# Shaping a minibinder against prephenate dehydrogenase

The starting design is a helical minibinder of 90 residues that rests mainly its first and third helices against helices of its target, prephenate dehydrogenase from Colwelliaceae. All structures here are computed, so every effect on binding is a prediction, not a measurement.

Target sequence: MADPVEQQLIDNISQLLKRSIVADSALQQLRAEDKAKFSQVFSNDSPFERKANTFQPYIEEIADDLLIWQQSKSKPLLIKLVKKIEQLFKVLTEFESHYTNKG

Starting design: PRERYVEIVFEVLKEVEKKYGEEVVRGEEFLFLFFLIQRNMSRIEEKGVSEKEFREFLREMAEYVVKNKDKKEVKKILKEIEEEINKFLN

Co-folded model of the target and the binder:
Amino acid sequence: MADPVEQQLIDNISQLLKRSIVADSALQQLRAEDKAKFSQVFSNDSPFERKANTFQPYIEEIADDLLIWQQSKSKPLLIKLVKKIEQLFKVLTEFESHYTNKG
Amino acid sequence: PRERYVEIVFEVLKEVEKKYGEEVVRGEEFLFLFFLIQRNMSRIEEKGVSEKEFREFLREMAEYVVKNKDKKEVKKILKEIEEEINKFLN
Repeated sequence: MADPVEQQLIDNISQLLKRSIVADSALQQLRAEDKAKFSQVFSNDSPFERKANTFQPYIEEIADDLLIWQQSKSKPLLIKLVKKIEQLFKVLTEFESHYTNKG
Repeated sequence: PRERYVEIVFEVLKEVEKKYGEEVVRGEEFLFLFFLIQRNMSRIEEKGVSEKEFREFLREMAEYVVKNKDKKEVKKILKEIEEEINKFLN
């Protein structure tokens, strides 16, 4: 049984993954139609090491950080992981508000 | 097309949740299973895997996770799933 902090991280990351799968599918379609205005997921001032034009690499970085944190239980790593999770939720929400199809 | 593959991922996730409970799909093993599927989505799309083949493959991988989550470390489960994905796509 995972401790409460670990389970909360897993739940948050699972939500990010589910939403990013949908978001990356939408991005692929928009770029194929030359309609994408979303050139980078994050600006230069992000907590992530990776820089990409899709959500998947950022989810992978978060997943890698989770695995390392599970072994070390490092508080600095936990803080950085939480910041990455929070920032990715913000970017996903912004993307979804501009690119969701509401008919 | 990618949209249909994404729908199938969510349909299988709902099947697993209904069959085995919410606790199973909230586990890290399922988190990482679907990470591996997303990592390979472009390959699945390029190969033109049928919807039926993809759904059956996901069901098989999900059953493997359920049967092994309490028996093996997550890293071993992920390595075996990654190997099965490569076989499925090659």

Binder helix 3 covers a hydrophobic strip that includes target Leu17, Ile59 and Leu67, while helix 1 lies against target Lys18, Ile21 and Val22. Each round makes one or two swaps in the working design, the best binder so far, and is judged against it.

## The polar edge and helix 3

What happens when binder Arg26, which has a salt bridge to target Asp11 and a backbone hydrogen bond with Gln7, changes to Tyr? The variant is far less likely to bind, by the model, and finds no reliable pose. Losing the charge pair is a plausible cause.

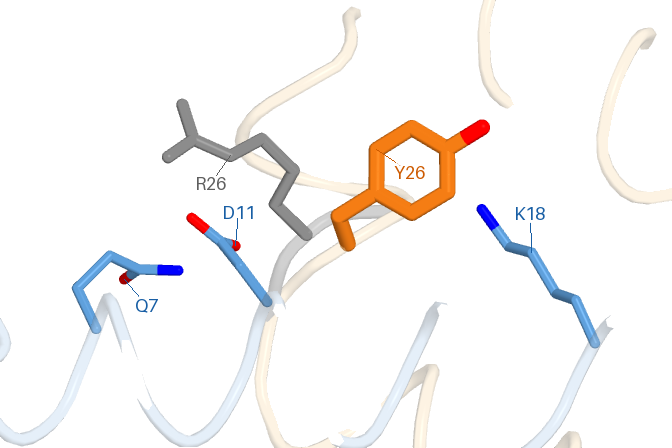
Arg26 to Tyr, overlaid on the earlier pose, with the old side chain gray, the new one orange, and target Gln7, Asp11 and Lys18 blue. In every panel, a dashed line is a polar contact in that particular model; the text counts only contacts that most of the models share.

How do Glu28 to Asn and Arg39 to Asn fare together? Glu28 touches target Ile10 and hydrogen-bonds to Gln70, close to the like-charged Glu6, while Arg39 only grazes target Gln56 and Glu60. The pair underperforms in silico. Its placement is uncertain, and neither swap can be blamed alone.

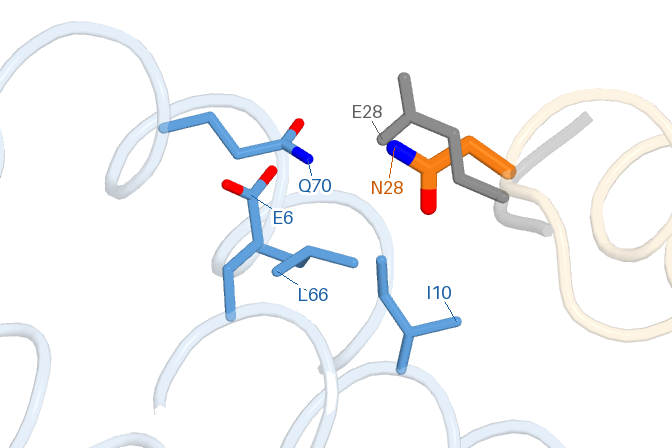
Glu28 to Asn, overlaid on the earlier pose, near target Glu6, Ile10 and Gln70.

What about Phe35 to Trp, where the binder meets target Leu17, Ile59 and Ala63? Binding becomes less likely, by the model. No clear pose emerges, perhaps because the larger ring crowds the hydrophobic strip.

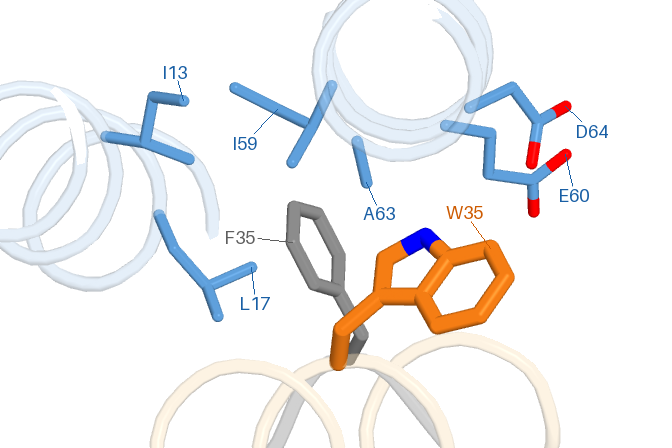
Phe35 to Trp among target Leu17, Ile59 and Ala63.

What follows from Gly27 to Phe with Phe32 to Ile? The loop glycine brushes target Ile10, and Phe32 rests on target Leu66 and Leu67. This variant underperforms badly in silico, without a dependable pose. Lost loop flexibility or lost aromatic packing could be responsible.

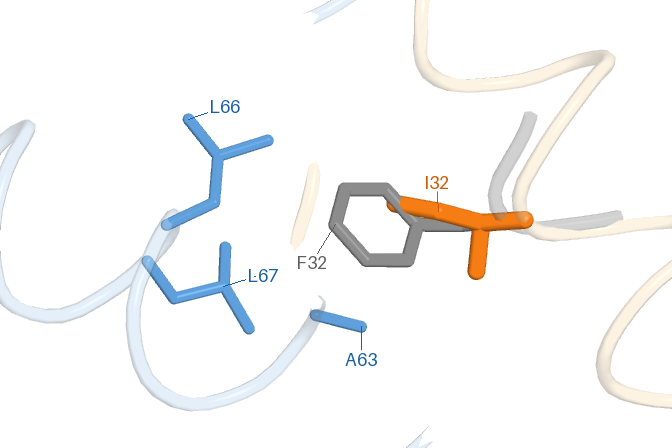
Phe32 to Ile, overlaid on the earlier pose, beside target Ala63, Leu66 and Leu67.

And Glu28 to Asp, shortening the partner of target Ile10 and Gln70, with Arg39 to Asn near target Glu60? By the model, this pair is much less likely to bind, and its position is unresolved. Asp may fall short of Gln70, though its effect is not isolated.

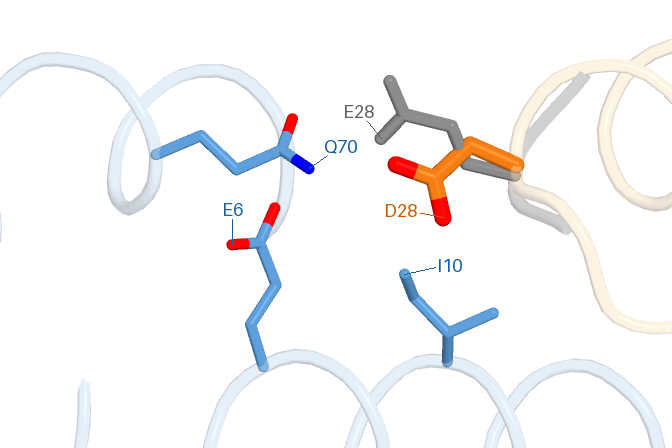
Glu28 to Asp, overlaid on the earlier pose, near target Glu6, Ile10 and Gln70.

What does Gln38 to Trp do, at a site touching target Ile21 and Gln56? It outperforms the start in silico and becomes the working design. Trp contacts target Leu17, Ser20, Ile21, Asp24, Gln56 and Ile59, with a backbone hydrogen bond to Gln56. That coverage probably outweighs binder Phe35 losing touch with target Ala63.

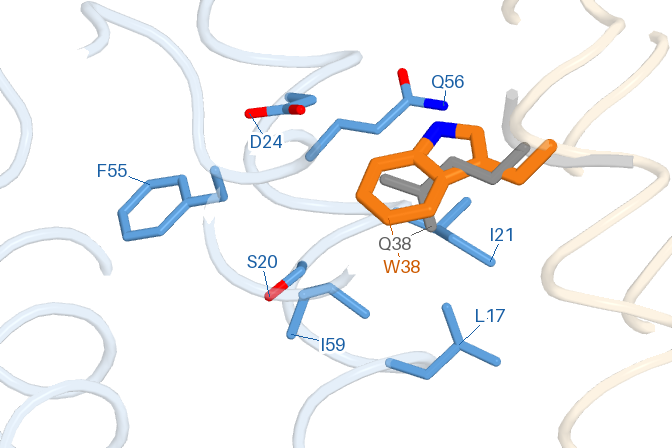
Gln38 to Trp against target Leu17, Ile21 and Gln56.

How does Trp38 to Phe fare in that same patch around target Ile21 and Gln56? It heavily underperforms in silico and cannot be placed reliably. Phe is aromatic but has no side-chain hydrogen-bond donor, which may matter on this partly polar surface.

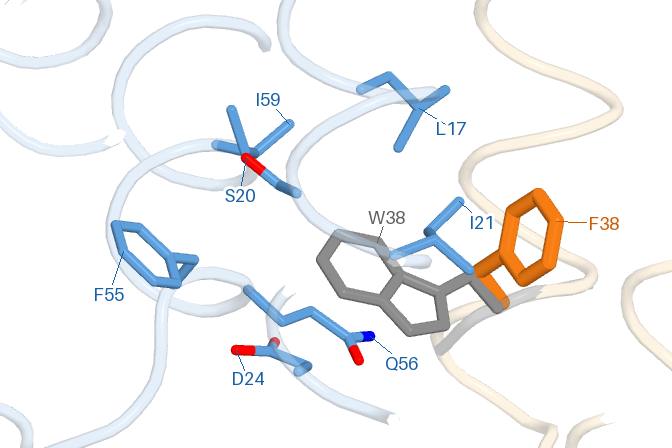
Trp38 to Phe beside target Ser20, Ile21 and Gln56.

## Helix 5 and the charged contacts

What comes of Arg39 to Lys with Leu78 to Ile? Arg39 skims target Gln56 and Glu60, and Leu78, on helix 5, has no lasting target contact. The result is far more likely to bind, by the model, and both swaps are kept. Lys39 forms a salt bridge with target Glu60 and Ile78 reaches target Leu67, although binder Phe32 leaves Leu66. Either new contact could contribute.

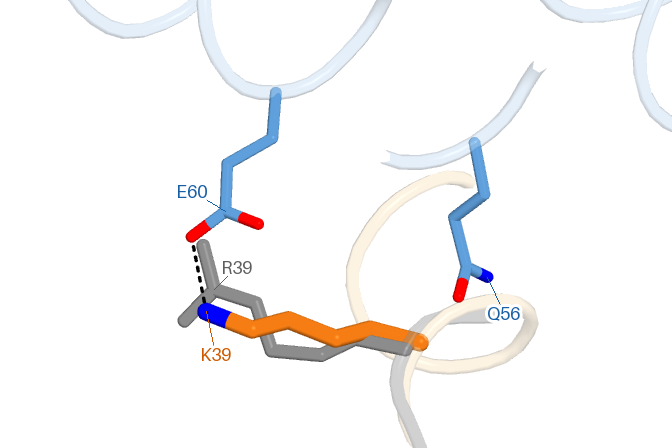
Arg39 to Lys beside target Gln56 and Glu60.

What if Arg26, still paired with target Asp11 and Gln7, changes to Phe? In silico it underperforms by a wide margin, with no settled pose. A nonpolar ring presumably cannot replace a positive charge next to an aspartate.

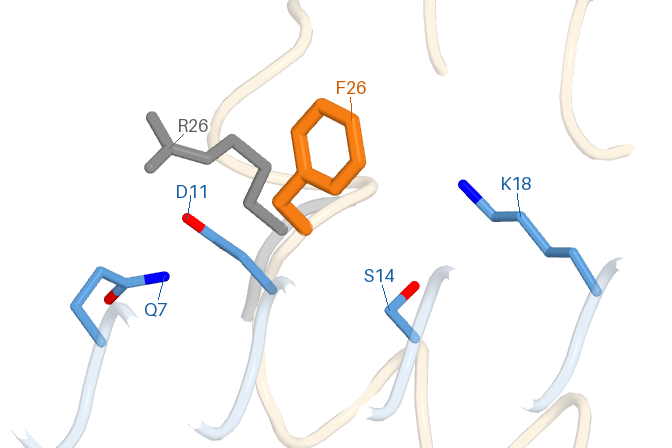
Arg26 to Phe near target Gln7, Asp11 and Ser14.

How about Arg26 to Lys with Trp38 to Phe, altering the partners of target Asp11 and the Ile21 patch? The model makes binding far less likely and offers no trustworthy pose. Phe38 has already fared poorly alone, so it may explain much of this round.

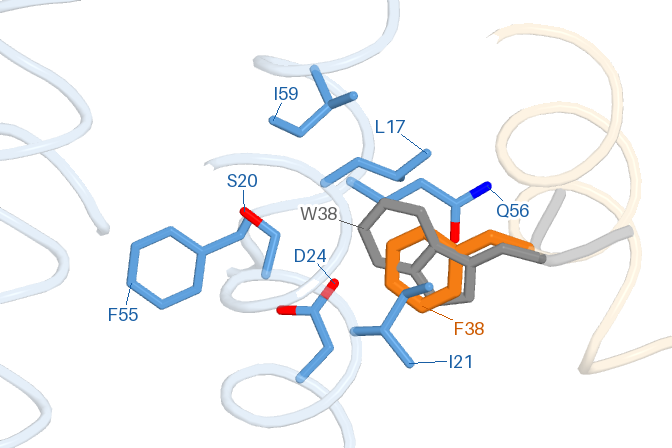
Trp38 to Phe amid target Leu17, Ile21 and Ile59.

Where does Trp38 to Arg lead, given that Trp touches target Asp24 as well as Leu17 and Ile59? The swap sharply underperforms in silico, leaving the pose undetermined. Despite the nearby acid, a charge probably sits poorly among these hydrophobic side chains.

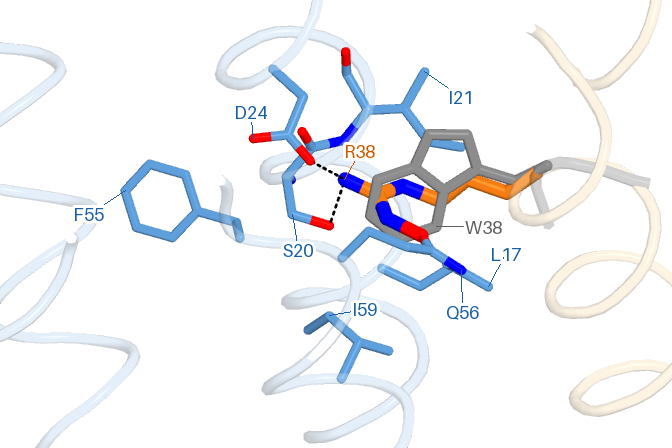
Trp38 to Arg near target Leu17, Asp24 and Ile59.

What of Val74 to Tyr, where helix 5 only just reaches target Leu67? This design is much less likely to bind, by the model. With no firm pose, contacts cannot explain the drop, though the ring may be too bulky.

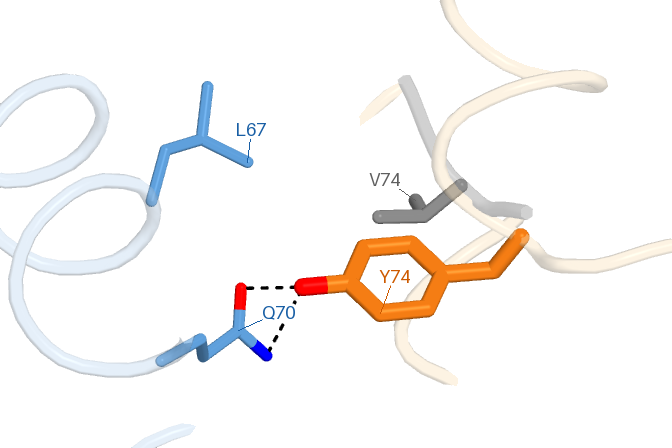
Val74 to Tyr beside target Leu67 and Gln70.

What does Arg26 to Lys do alone, at the link to target Asp11 and Gln7? It underperforms in silico. Lys makes only glancing contact with target Gln7, Ile10 and Asp11, suggesting that arginine's reach and forked hydrogen-bonding group matter alongside its charge.

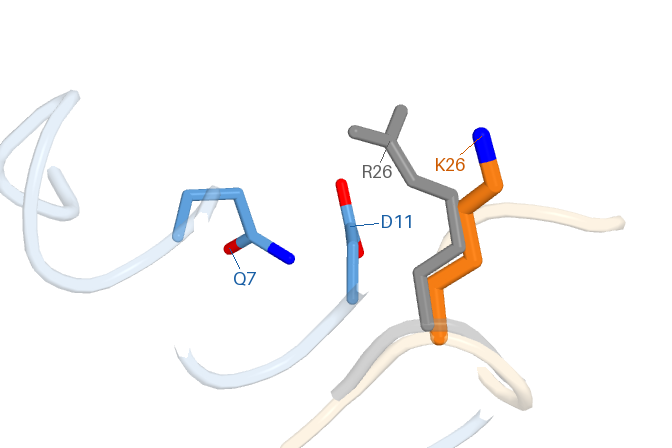
Arg26 to Lys facing target Gln7 and Asp11.

## The hydrophobic center and helix 1

How does the design respond to Phe35 to Val, where the ring now lies against target Leu17, Ile59 and Glu60? It is more likely to bind, by the model, and Val35 is carried forward. Val retains only Leu17. Binder Glu28 gains target Leu66, and Lys39 trades its Glu60 salt bridge for packing. A smaller side chain may let helix 3 settle better, consistent with the poorer result for Trp here.

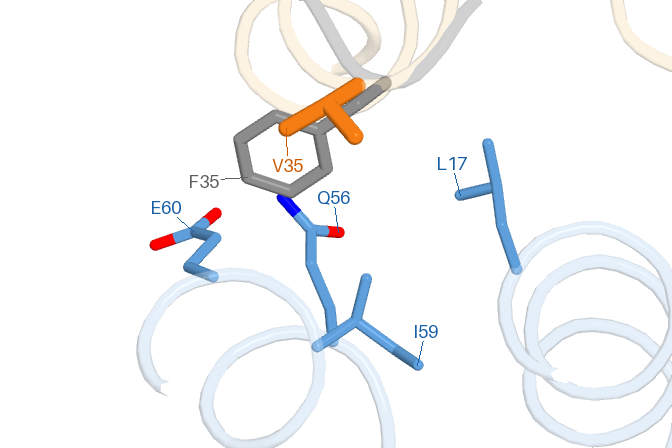
Phe35 to Val near target Leu17, Ile59 and Glu60.

What happens with Leu13 to Arg and Arg26 to His, whose original side chains meet target Lys18 and Asp11 respectively? Together they greatly underperform in silico. Arg13 puts a positive charge beside Lys18, and His26 scarcely reaches target Gln7, Ile10 or Asp11. Both repulsion and the missing salt bridge may count.

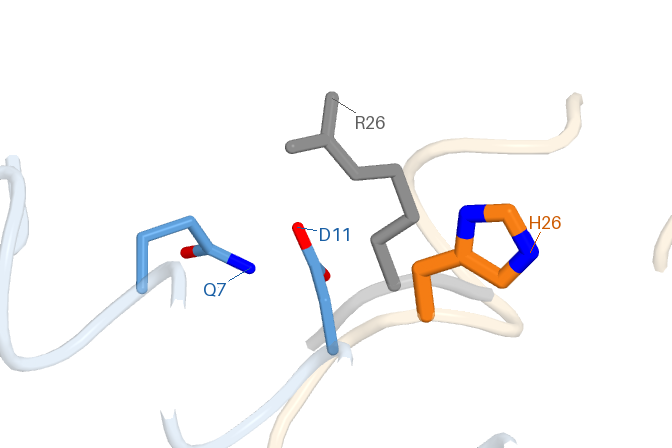
Arg26 to His beside target Gln7 and Asp11.

What does Trp38 to Gln do now, with Trp spanning the target patch from Leu17 to Gln56? The variant is about as likely to bind, by the model, so the working design keeps Trp. Gln touches target Leu17, Ile21 and Gln56 and hydrogen-bonds to Ser20 and Asp24. Binder Arg2 gains packing against target Ser25 and Gln28, the Lys39 salt bridge returns, and binder Phe10 loses Ile21. Polar bonds seem to offset the reduced coverage.

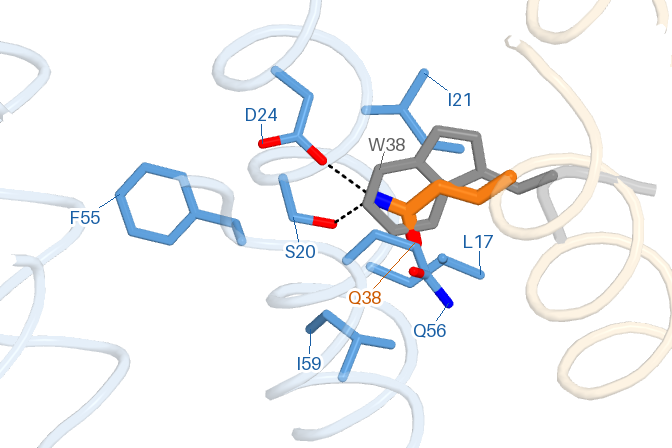
Trp38 to Gln among target Ser20, Asp24 and Gln56.

How do Glu28 to Leu and Leu31 to Tyr work out? Glu28 touches target Ile10 and Leu66 and hydrogen-bonds to Gln70, while Leu31 covers target Ile13, Ser14 and Leu17. The pair underperforms severely in silico. Tyr31 adds target Ala63 and Leu66, and helix 5 gains contact with Leu67, but the Gln70 hydrogen bond disappears and binder Phe10 leaves target Ile21 and Val22. Extra bulk may tilt helix 1 away.

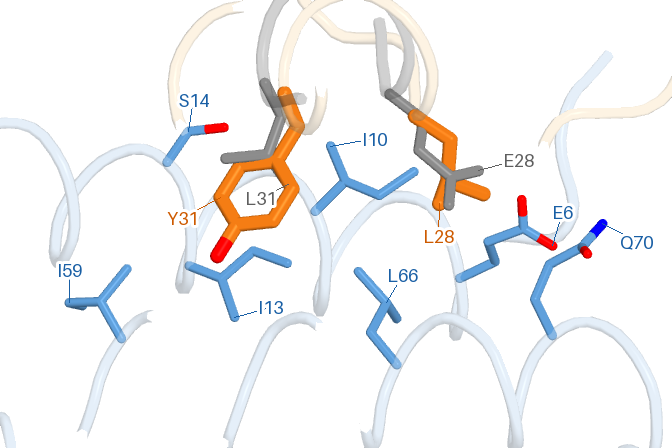
Leu31 to Tyr and Glu28 to Leu near target Ile10, Ile13, Leu66 and Gln70.

What results from Leu13 to Asp with Trp38 to Gln, where Leu leans on target Lys18 and Trp covers the Ile21 patch? The combination outperforms the working design in silico, and both swaps stay. Asp13 forms a salt bridge with Lys18, while Gln38 hydrogen-bonds to target Ser20 and touches Ile21 and Gln56. Binder Arg2 gains packing with target Ser25 and Gln28, and binder Phe34 with Leu17, while Phe10 loses Ile21. Since Gln38 alone changes little, the new charge pair is the likelier cause.

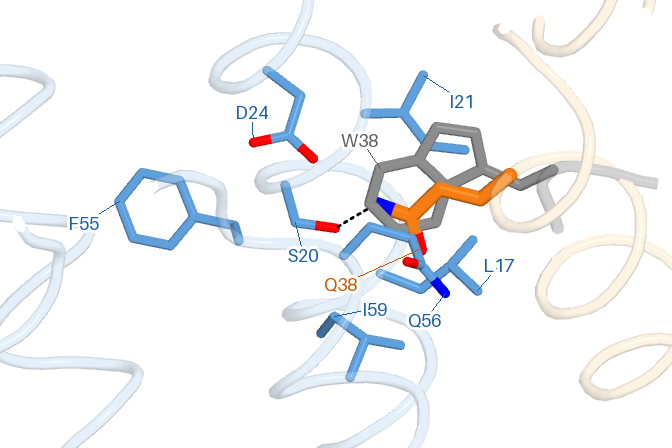
Trp38 to Gln beside target Ser20, Ile21 and Gln56.

## The whole interface

That design is the best overall and is far more likely to bind than the start, by the model. It carries Leu13 to Asp, Phe35 to Val, Arg39 to Lys and Leu78 to Ile, with position 38 back at Gln.

Final design: PRERYVEIVFEVDKEVEKKYGEEVVRGEEFLFLFVLIQKNMSRIEEKGVSEKEFREFLREMAEYVVKNKDKKEVKKIIKEIEEEINKFLN

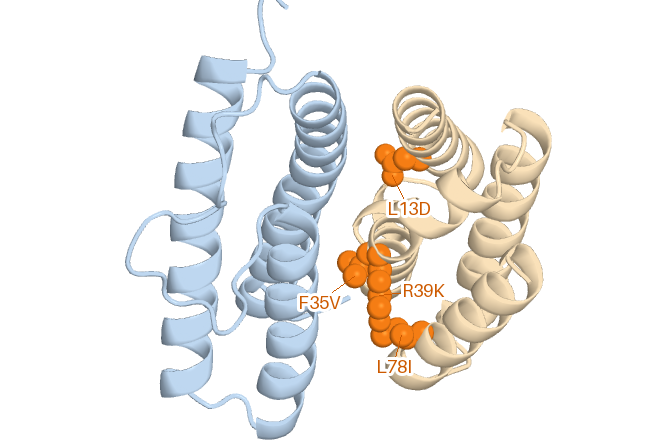
The final complex, with the target pale blue, the binder pale orange, and side chains that differ from the start as orange spheres.

The predictions favor a closely fitted hydrophobic center flanked by complementary charges. Binder Leu31, Phe34 and a compact Val35 gather on target Leu17, while binder Phe32 and Ile78 cover target Leu67. Around them, binder Asp13, Arg26 and Lys39 pair with target Lys18, Asp11 and Glu60 respectively, and binder Glu28 hydrogen-bonds to target Gln70. Binder position 38 does best with a neutral side chain that can both pack and hydrogen-bond, either Gln or Trp in the later designs.

The predictions argue against replacing binder Arg26, even with Lys, against Phe or Arg at 38, and against large rings at 35 or 74. Less certainly, since these swaps come only in pairs, they disfavor a positive charge at 13, rings at 27 or 31, and giving up Glu28 or Phe32.